# An antibody Fv at the helices of an ABM domain

The starting design is an antibody Fv, with a heavy chain (HC) and a light chain (LC), set against an ABM domain-containing protein. It sits over one target helix and the loop that follows, with an edge reaching a second helix.

Target: MINVGFYYKVKRGFEKDFENKFKEVLSYLRANADGFVDAKLYKNVDEPSEYLIYSVWRDLDSFKKFVSSSAYKNTVNYGKSIIESKPIHRILQEIND

Starting design: VH: QVQLQESGPGLVKPSETLSLTCTVSGFSVTDGRLHWVRQAPGKGLEWLGVILSTGKAFYNTPFTSRLTISVDTSKNQFSLKLSSVTAADTAVYYCARGTRSTIFHWGQGTLVTVSS VL: EIVLTQSPDFQSVTPKEKVTITCRASQSVLEYLHWYQQKPDQSPKLLIKHATTLESGIPSRFSGSGSGTDFTLTINSLEAEDAATYYCQQTYSVLTTFGQGTKLEIK

In silico complex, binder last:
Amino acid sequence: MINVGFYYKVKRGFEKDFENKFKEVLSYLRANADGFVDAKLYKNVDEPSEYLIYSVWRDLDSFKKFVSSSAYKNTVNYGKSIIESKPIHRILQEIND
Amino acid sequence: QVQLQESGPGLVKPSETLSLTCTVSGFSVTDGRLHWVRQAPGKGLEWLGVILSTGKAFYNTPFTSRLTISVDTSKNQFSLKLSSVTAADTAVYYCARGTRSTIFHWGQGTLVTVSS
Amino acid sequence: EIVLTQSPDFQSVTPKEKVTITCRASQSVLEYLHWYQQKPDQSPKLLIKHATTLESGIPSRFSGSGSGTDFTLTINSLEAEDAATYYCQQTYSVLTTFGQGTKLEIK
Repeated sequence: MINVGFYYKVKRGFEKDFENKFKEVLSYLRANADGFVDAKLYKNVDEPSEYLIYSVWRDLDSFKKFVSSSAYKNTVNYGKSIIESKPIHRILQEIND
Repeated sequence: QVQLQESGPGLVKPSETLSLTCTVSGFSVTDGRLHWVRQAPGKGLEWLGVILSTGKAFYNTPFTSRLTISVDTSKNQFSLKLSSVTAADTAVYYCARGTRSTIFHWGQGTLVTVSS
Repeated sequence: EIVLTQSPDFQSVTPKEKVTITCRASQSVLEYLHWYQQKPDQSPKLLIKHATTLESGIPSRFSGSGSGTDFTLTINSLEAEDAATYYCQQTYSVLTTFGQGTKLEIK
């Protein structure tokens, strides 16, 4: 399994719009994204307009297929209207003992 | 060949629990997505819910408090329980199997009448 | 909830004519829109998947078009056996929904 963190800074006043869009995208991922496992939205307690979307995928190819999809492109295009800058993302491996 | 067959009582009294089983062959209940859909007499199709291969279920909003979908892997079956039924729950109930993006194998349907 | 609104609710049609049924989604569902046919006392039958892809074994007189919010099912040269109720379904969301149905009858 692989882990992906997307870090966003949302324009003031658009926090609920961002949270609602996450719920829609999560429902889409559950329905249509092969290899999608789960995702969660976290709000930065010190910077309330900052968010992390943490997602889990079966493998890197599954994640790459999603980011190449029209669903992802449409989500990014919507996001441009409500986020302050392009999000940063990290692809992460869980480290176990 | 894939087959789905609904079974259960055709008559249920108001306020009781409607319980149906779908027996599947030609595939495992842990494979694909398993849906329940109903159709009241003379009405359209109403999606009730789905259980995913992970065991996670999602329900249509009006039914979230009354509906349970579950799987019995040992019998290759999945089931529906709808609590506190009324005459409005009288319908033909279909079980169905689909891929992530479609429903393409339907059961034959079973009529359940809720009558006082 | 993603609402699908079909038009018309009912249509009486003459054989050999072209028939068009529309489905409008309350929000974009991309290409995740499917069409079913249901004849009296039968289970629904998948006709078109992913807006435009004809299901195996379905006659070529059936076609689908559209994406996003506006979708069309077309029957070119209607046959008597096409008298049925037609439903659209979206699977963009794990909370799938059906349109209210369009009933076709033969004149």

Every structure and binding effect described here is a computed prediction, not a measurement. Numbering runs sequentially along each chain rather than by an antibody scheme, and residues without an HC or LC label are the target's.

The light chain lies along the first helix. LC Tyr92 hydrogen-bonds to Glu24 and LC Tyr32 to Tyr28, while LC Val94 rests against Arg30 and Ala31. At the helix's end, HC Arg33 bonds to the target backbone, and HC Arg100 lies across Asn32, Ala33 and Asp34. Each round edits the working design, the best so far, beginning with this one.

## The light chain along the helices

Round 1. What happens to binding with alanine in place of LC Val94?

Prediction: It likely goes down. The valine, in CDR-L3, holds Ser27 through backbone hydrogen bonds and lays its side chain against Arg30 and Ala31. The variant has no reliable modelled pose, but a lone methyl group probably covers too little of that patch. Valine stays.

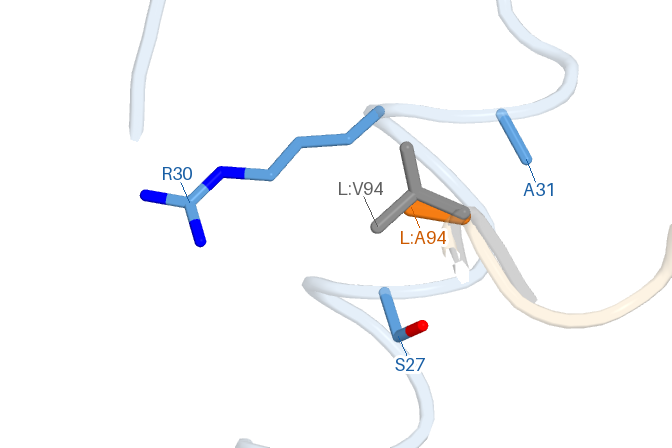
Alanine in place of LC Val94 near Ser27, Arg30 and Ala31, with the old side chain gray, the new one orange and target residues blue. Each close-up shows one of several predicted models, with close polar atoms joined by dashes; the text follows the consensus of the predictions, so the two can differ.

Round 2. If we put tyrosine in place of LC Leu30, aspartate in place of LC Glu31 and phenylalanine in place of LC Ser93, do we lose affinity?

Prediction: Yes, expected affinity falls. Beforehand, the leucine touches Ala71, the glutamate grazes Ser70 and the serine hydrogen-bonds to Ser27. The variant cannot be placed with confidence. Two new rings may crowd the helices, and phenylalanine lacks serine's hydroxyl, but the effects cannot be separated. All three edits are dropped.

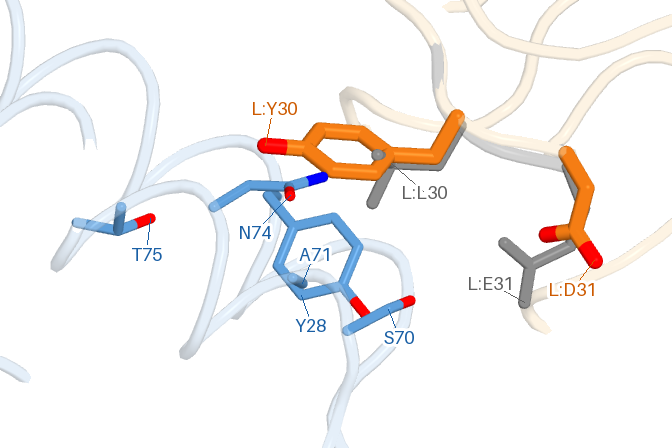
Tyrosine in place of LC Leu30 and aspartate in place of LC Glu31, overlaid on the earlier pose near Ser70, Ala71 and Asn74.

Round 3. Does a variant with threonine in place of HC Ser101, glutamate in place of LC Leu30 and alanine in place of LC Tyr32 outperform the working design?

Prediction: No, it is expected to underperform. The serine only brushes Asn32, whereas the tyrosine bonds to Tyr28 and presses against both Tyr28 and Asn32. With no dependable new pose, plausible causes are the missing ring and a charge replacing leucine beside nonpolar Ala71. None of the edits is kept.

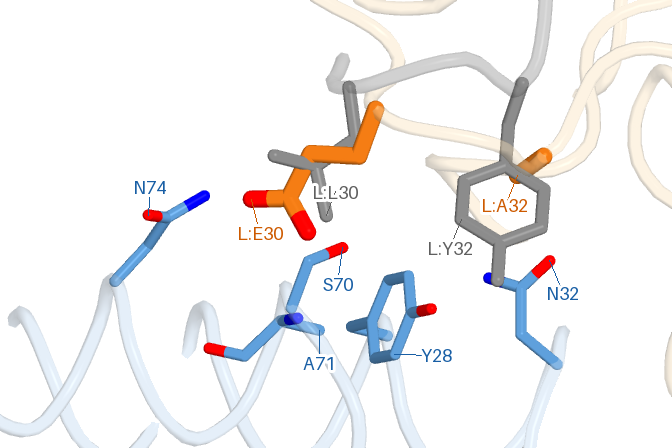
Alanine in place of LC Tyr32 and glutamate in place of LC Leu30, with Tyr28, Asn32 and Ala71.

## CDR-H3 and CDR-L3 around the helix's end

Round 4. Does tryptophan in place of HC Arg100 make the Fv bind better?

Prediction: No, modelled binding is worse. The flexible arginine follows Asn32, Ala33 and Asp34, bringing positive charge near an acid. A broad, rigid indole may fit this turn less easily, although its contacts are uncertain. Arginine stays.

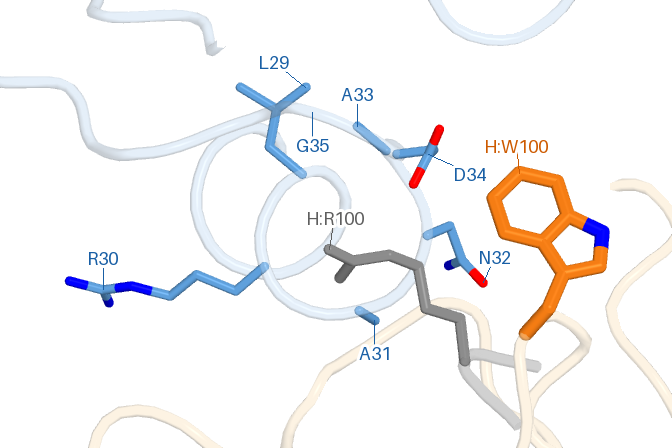
Tryptophan in place of HC Arg100, overlaid on the earlier pose beside Asn32, Ala33 and Asp34.

Round 5. What happens to binding with leucine in place of LC Val94?

Prediction: It likely goes up. Leucine still meets Arg30 and Ala31, and its backbone still bonds to Ser27, though no longer to that residue's backbone. HC Arg33 also loses its bond to Ala31, and HC Arg100 leaves Asn32. Those losses do not explain a gain; perhaps the extra carbon better covers Ala31 and the nonpolar stem of Arg30. Leucine enters the working design.

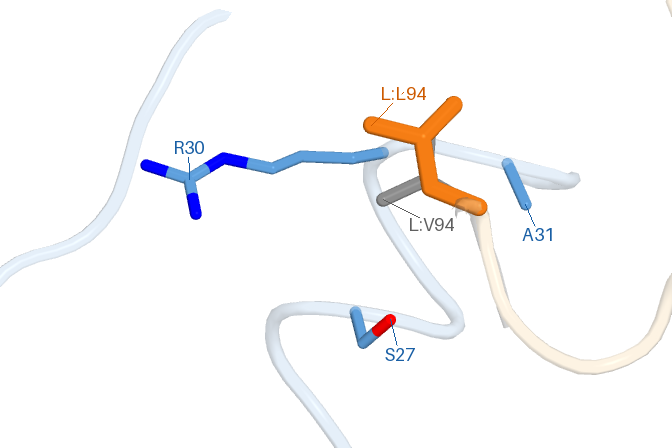
Leucine in place of LC Val94, beside Ser27, Arg30 and Ala31.

Round 6. If we put glutamate in place of HC Arg100, do we lose affinity?

Prediction: Yes, computed affinity falls sharply. In the working design, this arginine forms a salt bridge with Asp34. Reversing the charge removes that pairing and could, in these surroundings, set two acids against each other. No trustworthy pose emerges, and the edit is set aside.

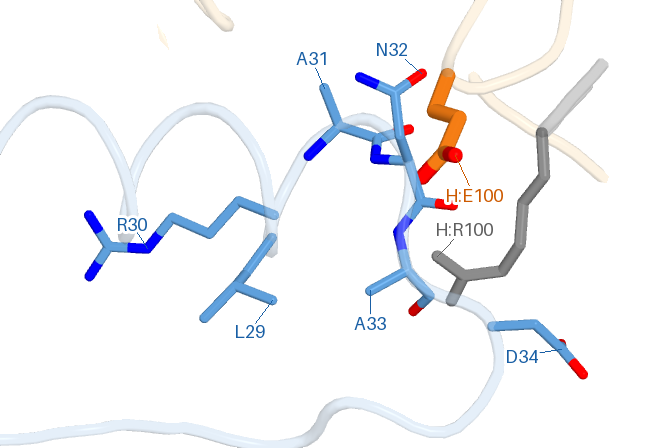
Glutamate in place of HC Arg100, overlaid on the earlier pose near Asn32, Ala33 and Asp34.

Round 7. Does a variant with phenylalanine in place of HC Gly98, glutamate in place of HC Arg100 and isoleucine in place of LC Leu94 outperform the working design?

Prediction: Yes, it is expected to bind better. LC Ile94 keeps the contact with Arg30 and Ala31 and restores the backbone-to-backbone bond with Ser27. HC Glu100 rests against Asn32, while HC Arg33 takes over the Asp34 salt bridge and adds bonds to the backbones of Ala31 and Ala33. HC Phe98, like the glycine, makes no lasting target contact.

The same glutamate was costly alone, so its context appears to matter. The handover of Asp34 may be what accommodates it, but no single edit can take the credit. All three are carried forward.

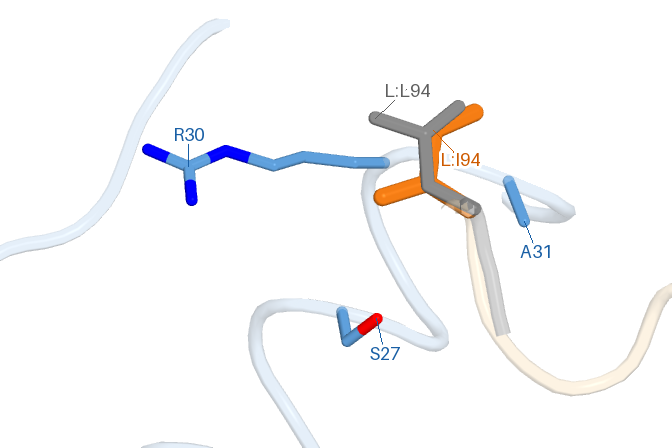
Isoleucine in place of LC Leu94, beside Ser27, Arg30 and Ala31.

## CDR-H1 and the contacts around Tyr28 and Asn32

Round 8. Do phenylalanine in place of HC Arg33, asparagine in place of LC Tyr32 and arginine in place of LC Ile94 improve binding?

Prediction: No, modelled binding is far worse. Phenylalanine cannot reproduce the arginine's hydrogen bonds or its bridge to Asp34. Asparagine offers Tyr28 no ring, and the new arginine would bring positive charge toward Arg30. Any of these could contribute, and the variant has no clear pose to tell them apart. The edits are discarded.

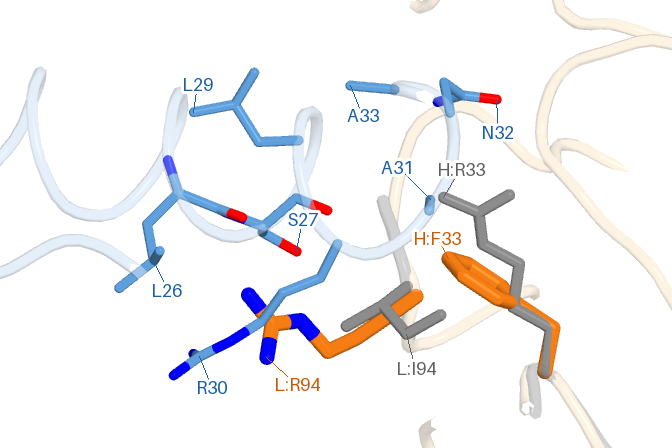
Arginine in place of LC Ile94 and phenylalanine in place of HC Arg33, overlaid on the earlier pose near Ser27, Arg30, Ala31 and Ala33.

Round 9. What happens to binding with tryptophan in place of LC Tyr92?

Prediction: It likely stays about the same. Like tyrosine, tryptophan combines an aromatic face with a hydrogen-bond donor, and it still bonds to Glu24 and lies against Glu24 and Tyr28. It also reaches Ala71, but the backbone bond to Asn32 disappears. Elsewhere, HC Arg33 gains a bond to the Leu29 backbone, HC Glu100 bonds to Tyr28, and LC Leu30 meets Asn74. These additions bring no clear predicted benefit, so tyrosine stays.

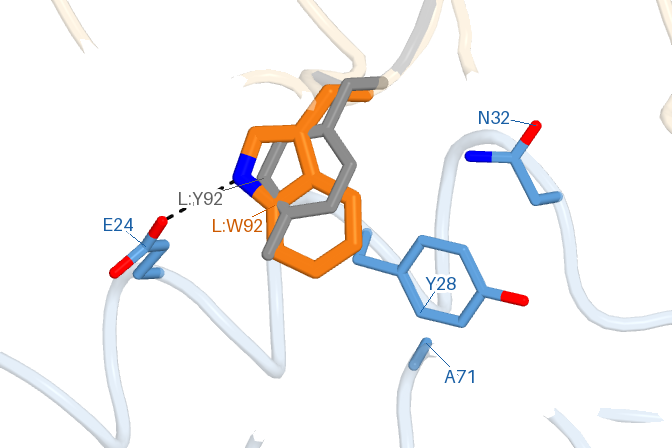
Tryptophan in place of LC Tyr92, with Glu24, Tyr28, Asn32 and Ala71.

Round 10. If we put aspartate in place of HC Arg33, do we lose affinity?

Prediction: Yes, expected affinity drops steeply. The arginine bonds to the backbones of Arg30, Ala31 and Ala33 and pairs with Asp34. A helix's C-terminal end exposes carbonyl oxygens, which suit a long, positive hydrogen-bond donor. Short, negative aspartate would probably be repelled, though its position cannot be modelled reliably. Arginine is retained.

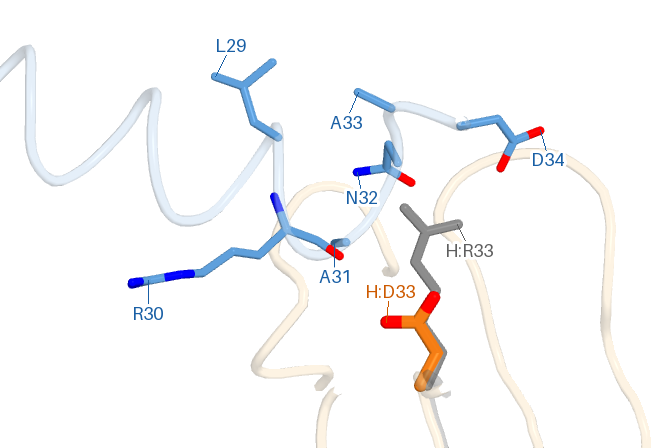
Aspartate in place of HC Arg33, overlaid on the earlier pose beside Arg30, Ala31, Ala33 and Asp34.

Round 11. Does a variant with tyrosine in place of HC Arg33, valine in place of LC Leu30 and isoleucine in place of LC Tyr32 outperform the working design?

Prediction: No, it is expected to underperform by a wide margin. Tyrosine has no charge to offer Asp34, valine has less reach toward Ala71, and isoleucine's side chain cannot hydrogen-bond to Tyr28. These remain possible causes only, since the new arrangement is uncertain. The working design is unchanged.

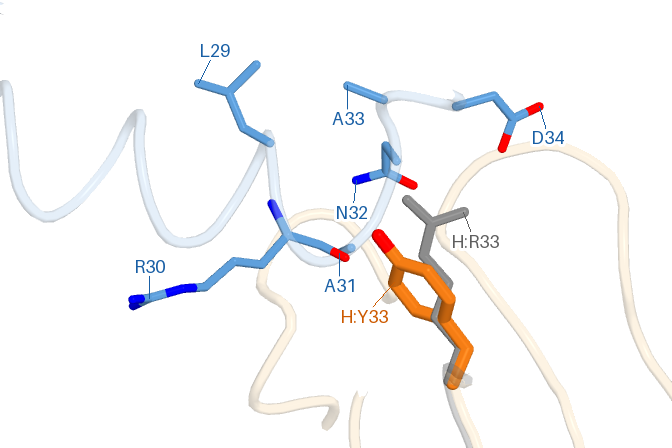
Tyrosine in place of HC Arg33, overlaid on the earlier pose near Arg30, Ala31, Ala33 and Asp34.

Round 12. Does glutamine in place of LC Thr91 make the Fv bind better?

Prediction: No, computed binding is worse. Both residues bond to Asn32 through their backbone, so the longer side chain adds no direct contact. HC Glu100 loses touch with Asn32, while LC Leu30 picks up Asn74. Compact threonine may leave the neighboring loops better arranged around Asn32, and it stays.

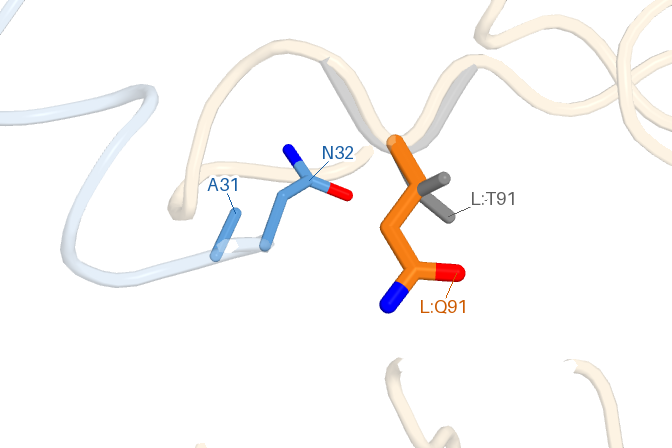
Glutamine in place of LC Thr91, beside Ala31 and Asn32.

## The heavy-chain rim

Round 13. What happens to binding with serine in place of HC Thr30, asparagine in place of HC Thr54 and serine in place of HC Thr102?

Prediction: It likely goes up. HC Thr54 only skims Val37, and neither the other threonines nor any of the replacements holds a steady target contact. The contacts therefore do not explain the gain. Each edit removes a beta-branched side chain while staying polar, which might ease the loops' conformations. All three join the working design.

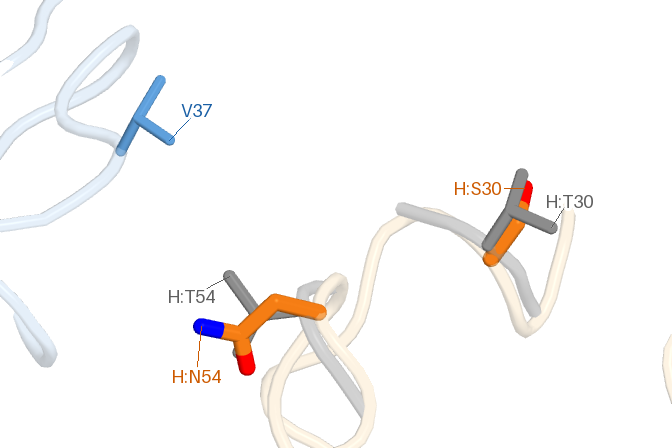
Asparagine in place of HC Thr54 and serine in place of HC Thr30, with Val37.

## CDR-L3 on the helix face

Round 14. If we put serine in place of LC Ile94, do we lose affinity?

Prediction: Yes, modelled affinity falls a long way. Serine keeps the backbone bonds to Ser27, still touches Arg30 and Ala31, and even adds a side-chain hydrogen bond to Ser27. That bond, which must compete with water, probably cannot repay the loss of buried hydrophobic surface. Isoleucine stays.

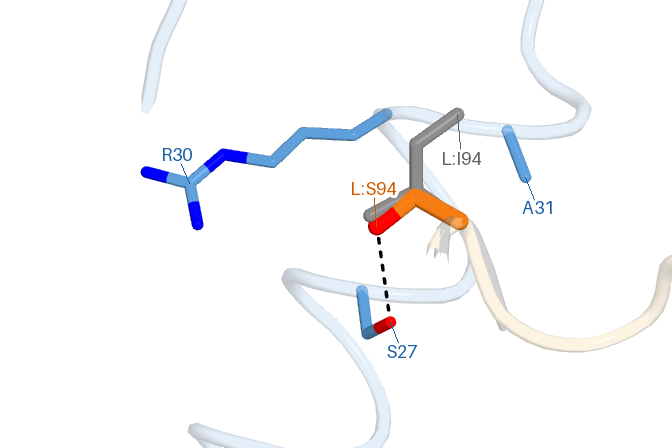
Serine in place of LC Ile94, beside Ser27, Arg30 and Ala31.

Round 15. Does a variant with aspartate in place of HC Glu100, serine in place of LC Thr91 and glycine in place of LC Tyr92 outperform the working design?

Prediction: No, it is expected to fall far short. All three original residues contact Asn32, and all three replacements are smaller. Glycine removes the entire ring lying against Glu24 and Tyr28 and may loosen CDR-L3. That is a plausible cause, but the edits come together and yield no convincing pose. None is kept.

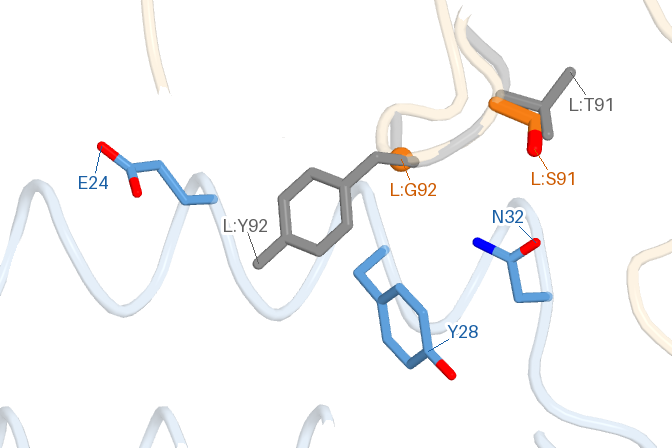
Glycine in place of LC Tyr92 and serine in place of LC Thr91, with Glu24, Tyr28 and Asn32.

Round 16. Do phenylalanine in place of LC Leu30, leucine in place of LC Tyr92 and leucine in place of LC Ile94 improve binding?

Prediction: No, computed binding is much worse. The new contacts are unresolved. Leucine at LC position 94 suited Arg30 and Ala31 in round 5, so suspicion leans toward the loss of tyrosine's ring and its bond to Glu24, or toward extra bulk beside Ala71. The edits are dropped.

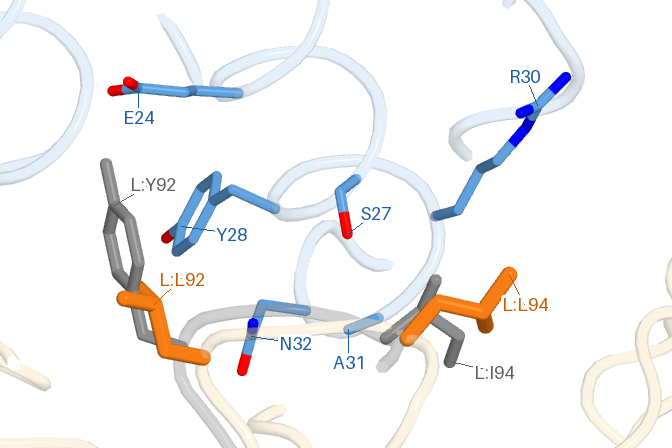
Leucine in place of both LC Ile94 and LC Tyr92, with Glu24, Ser27, Tyr28, Arg30 and Ala31.

Round 17. What happens to binding with methionine in place of LC Ile94?

Prediction: It likely goes down. Methionine preserves the contacts with Ser27, Arg30 and Ala31. HC Arg33 also settles against Ala31 and Asn32, and LC Glu31 gains a bond to Ser70, so lost contacts are no explanation. A flexible, unbranched chain may cost more to hold still or fill the space less snugly. Isoleucine remains.

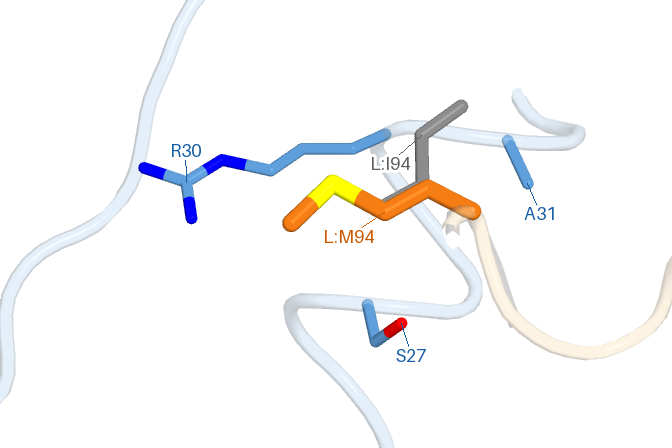
Methionine in place of LC Ile94, beside Ser27, Arg30 and Ala31.

## The whole interface

The best design overall is the one from round 13, predicted to bind far better than the start. It carries HC Ser30, HC Asn54, HC Phe98, HC Glu100, HC Ser102 and LC Ile94, and its interface is modelled with confidence.

Final design: VH: QVQLQESGPGLVKPSETLSLTCTVSGFSVSDGRLHWVRQAPGKGLEWLGVILSNGKAFYNTPFTSRLTISVDTSKNQFSLKLSSVTAADTAVYYCARFTESSIFHWGQGTLVTVSS VL: EIVLTQSPDFQSVTPKEKVTITCRASQSVLEYLHWYQQKPDQSPKLLIKHATTLESGIPSRFSGSGSGTDFTLTINSLEAEDAATYYCQQTYSILTTFGQGTKLEIK

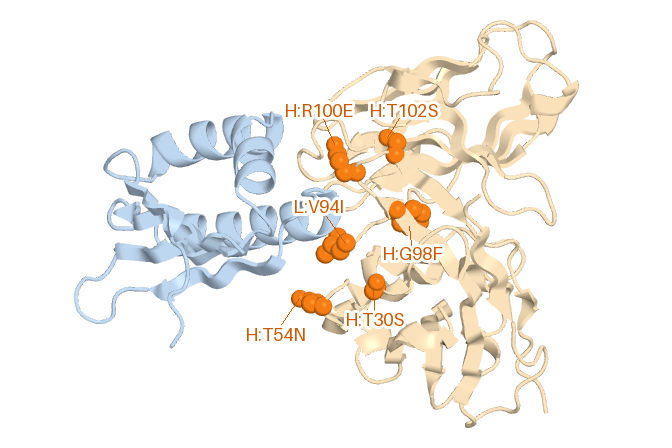
The final complex, with the target pale blue, the binder pale orange and side chains that differ from the start as orange spheres.

Against this target, the predictions favor a branched hydrophobic side chain at LC position 94, covering Arg30 and Ala31 while its backbone holds Ser27. Leucine improves on valine and alanine falls below it; isoleucine outperforms methionine and, by far, serine. At the helix's end they favor arginine at HC position 33, bonding to the target backbone and pairing with Asp34. Glutamate at HC position 100 fares well only in the combination where HC Arg33 supplies that salt bridge.

Along the helix, the predictions favor an aromatic hydrogen-bond donor at LC position 92, either tyrosine or tryptophan, and threonine over glutamine at LC position 91. LC Tyr32 looks worth keeping against Tyr28 and Asn32, though it is only ever changed alongside other residues. They argue against an acid at HC position 33, stripping the rings around Tyr28, and trading hydrophobic cover at LC position 94 for an extra hydrogen bond.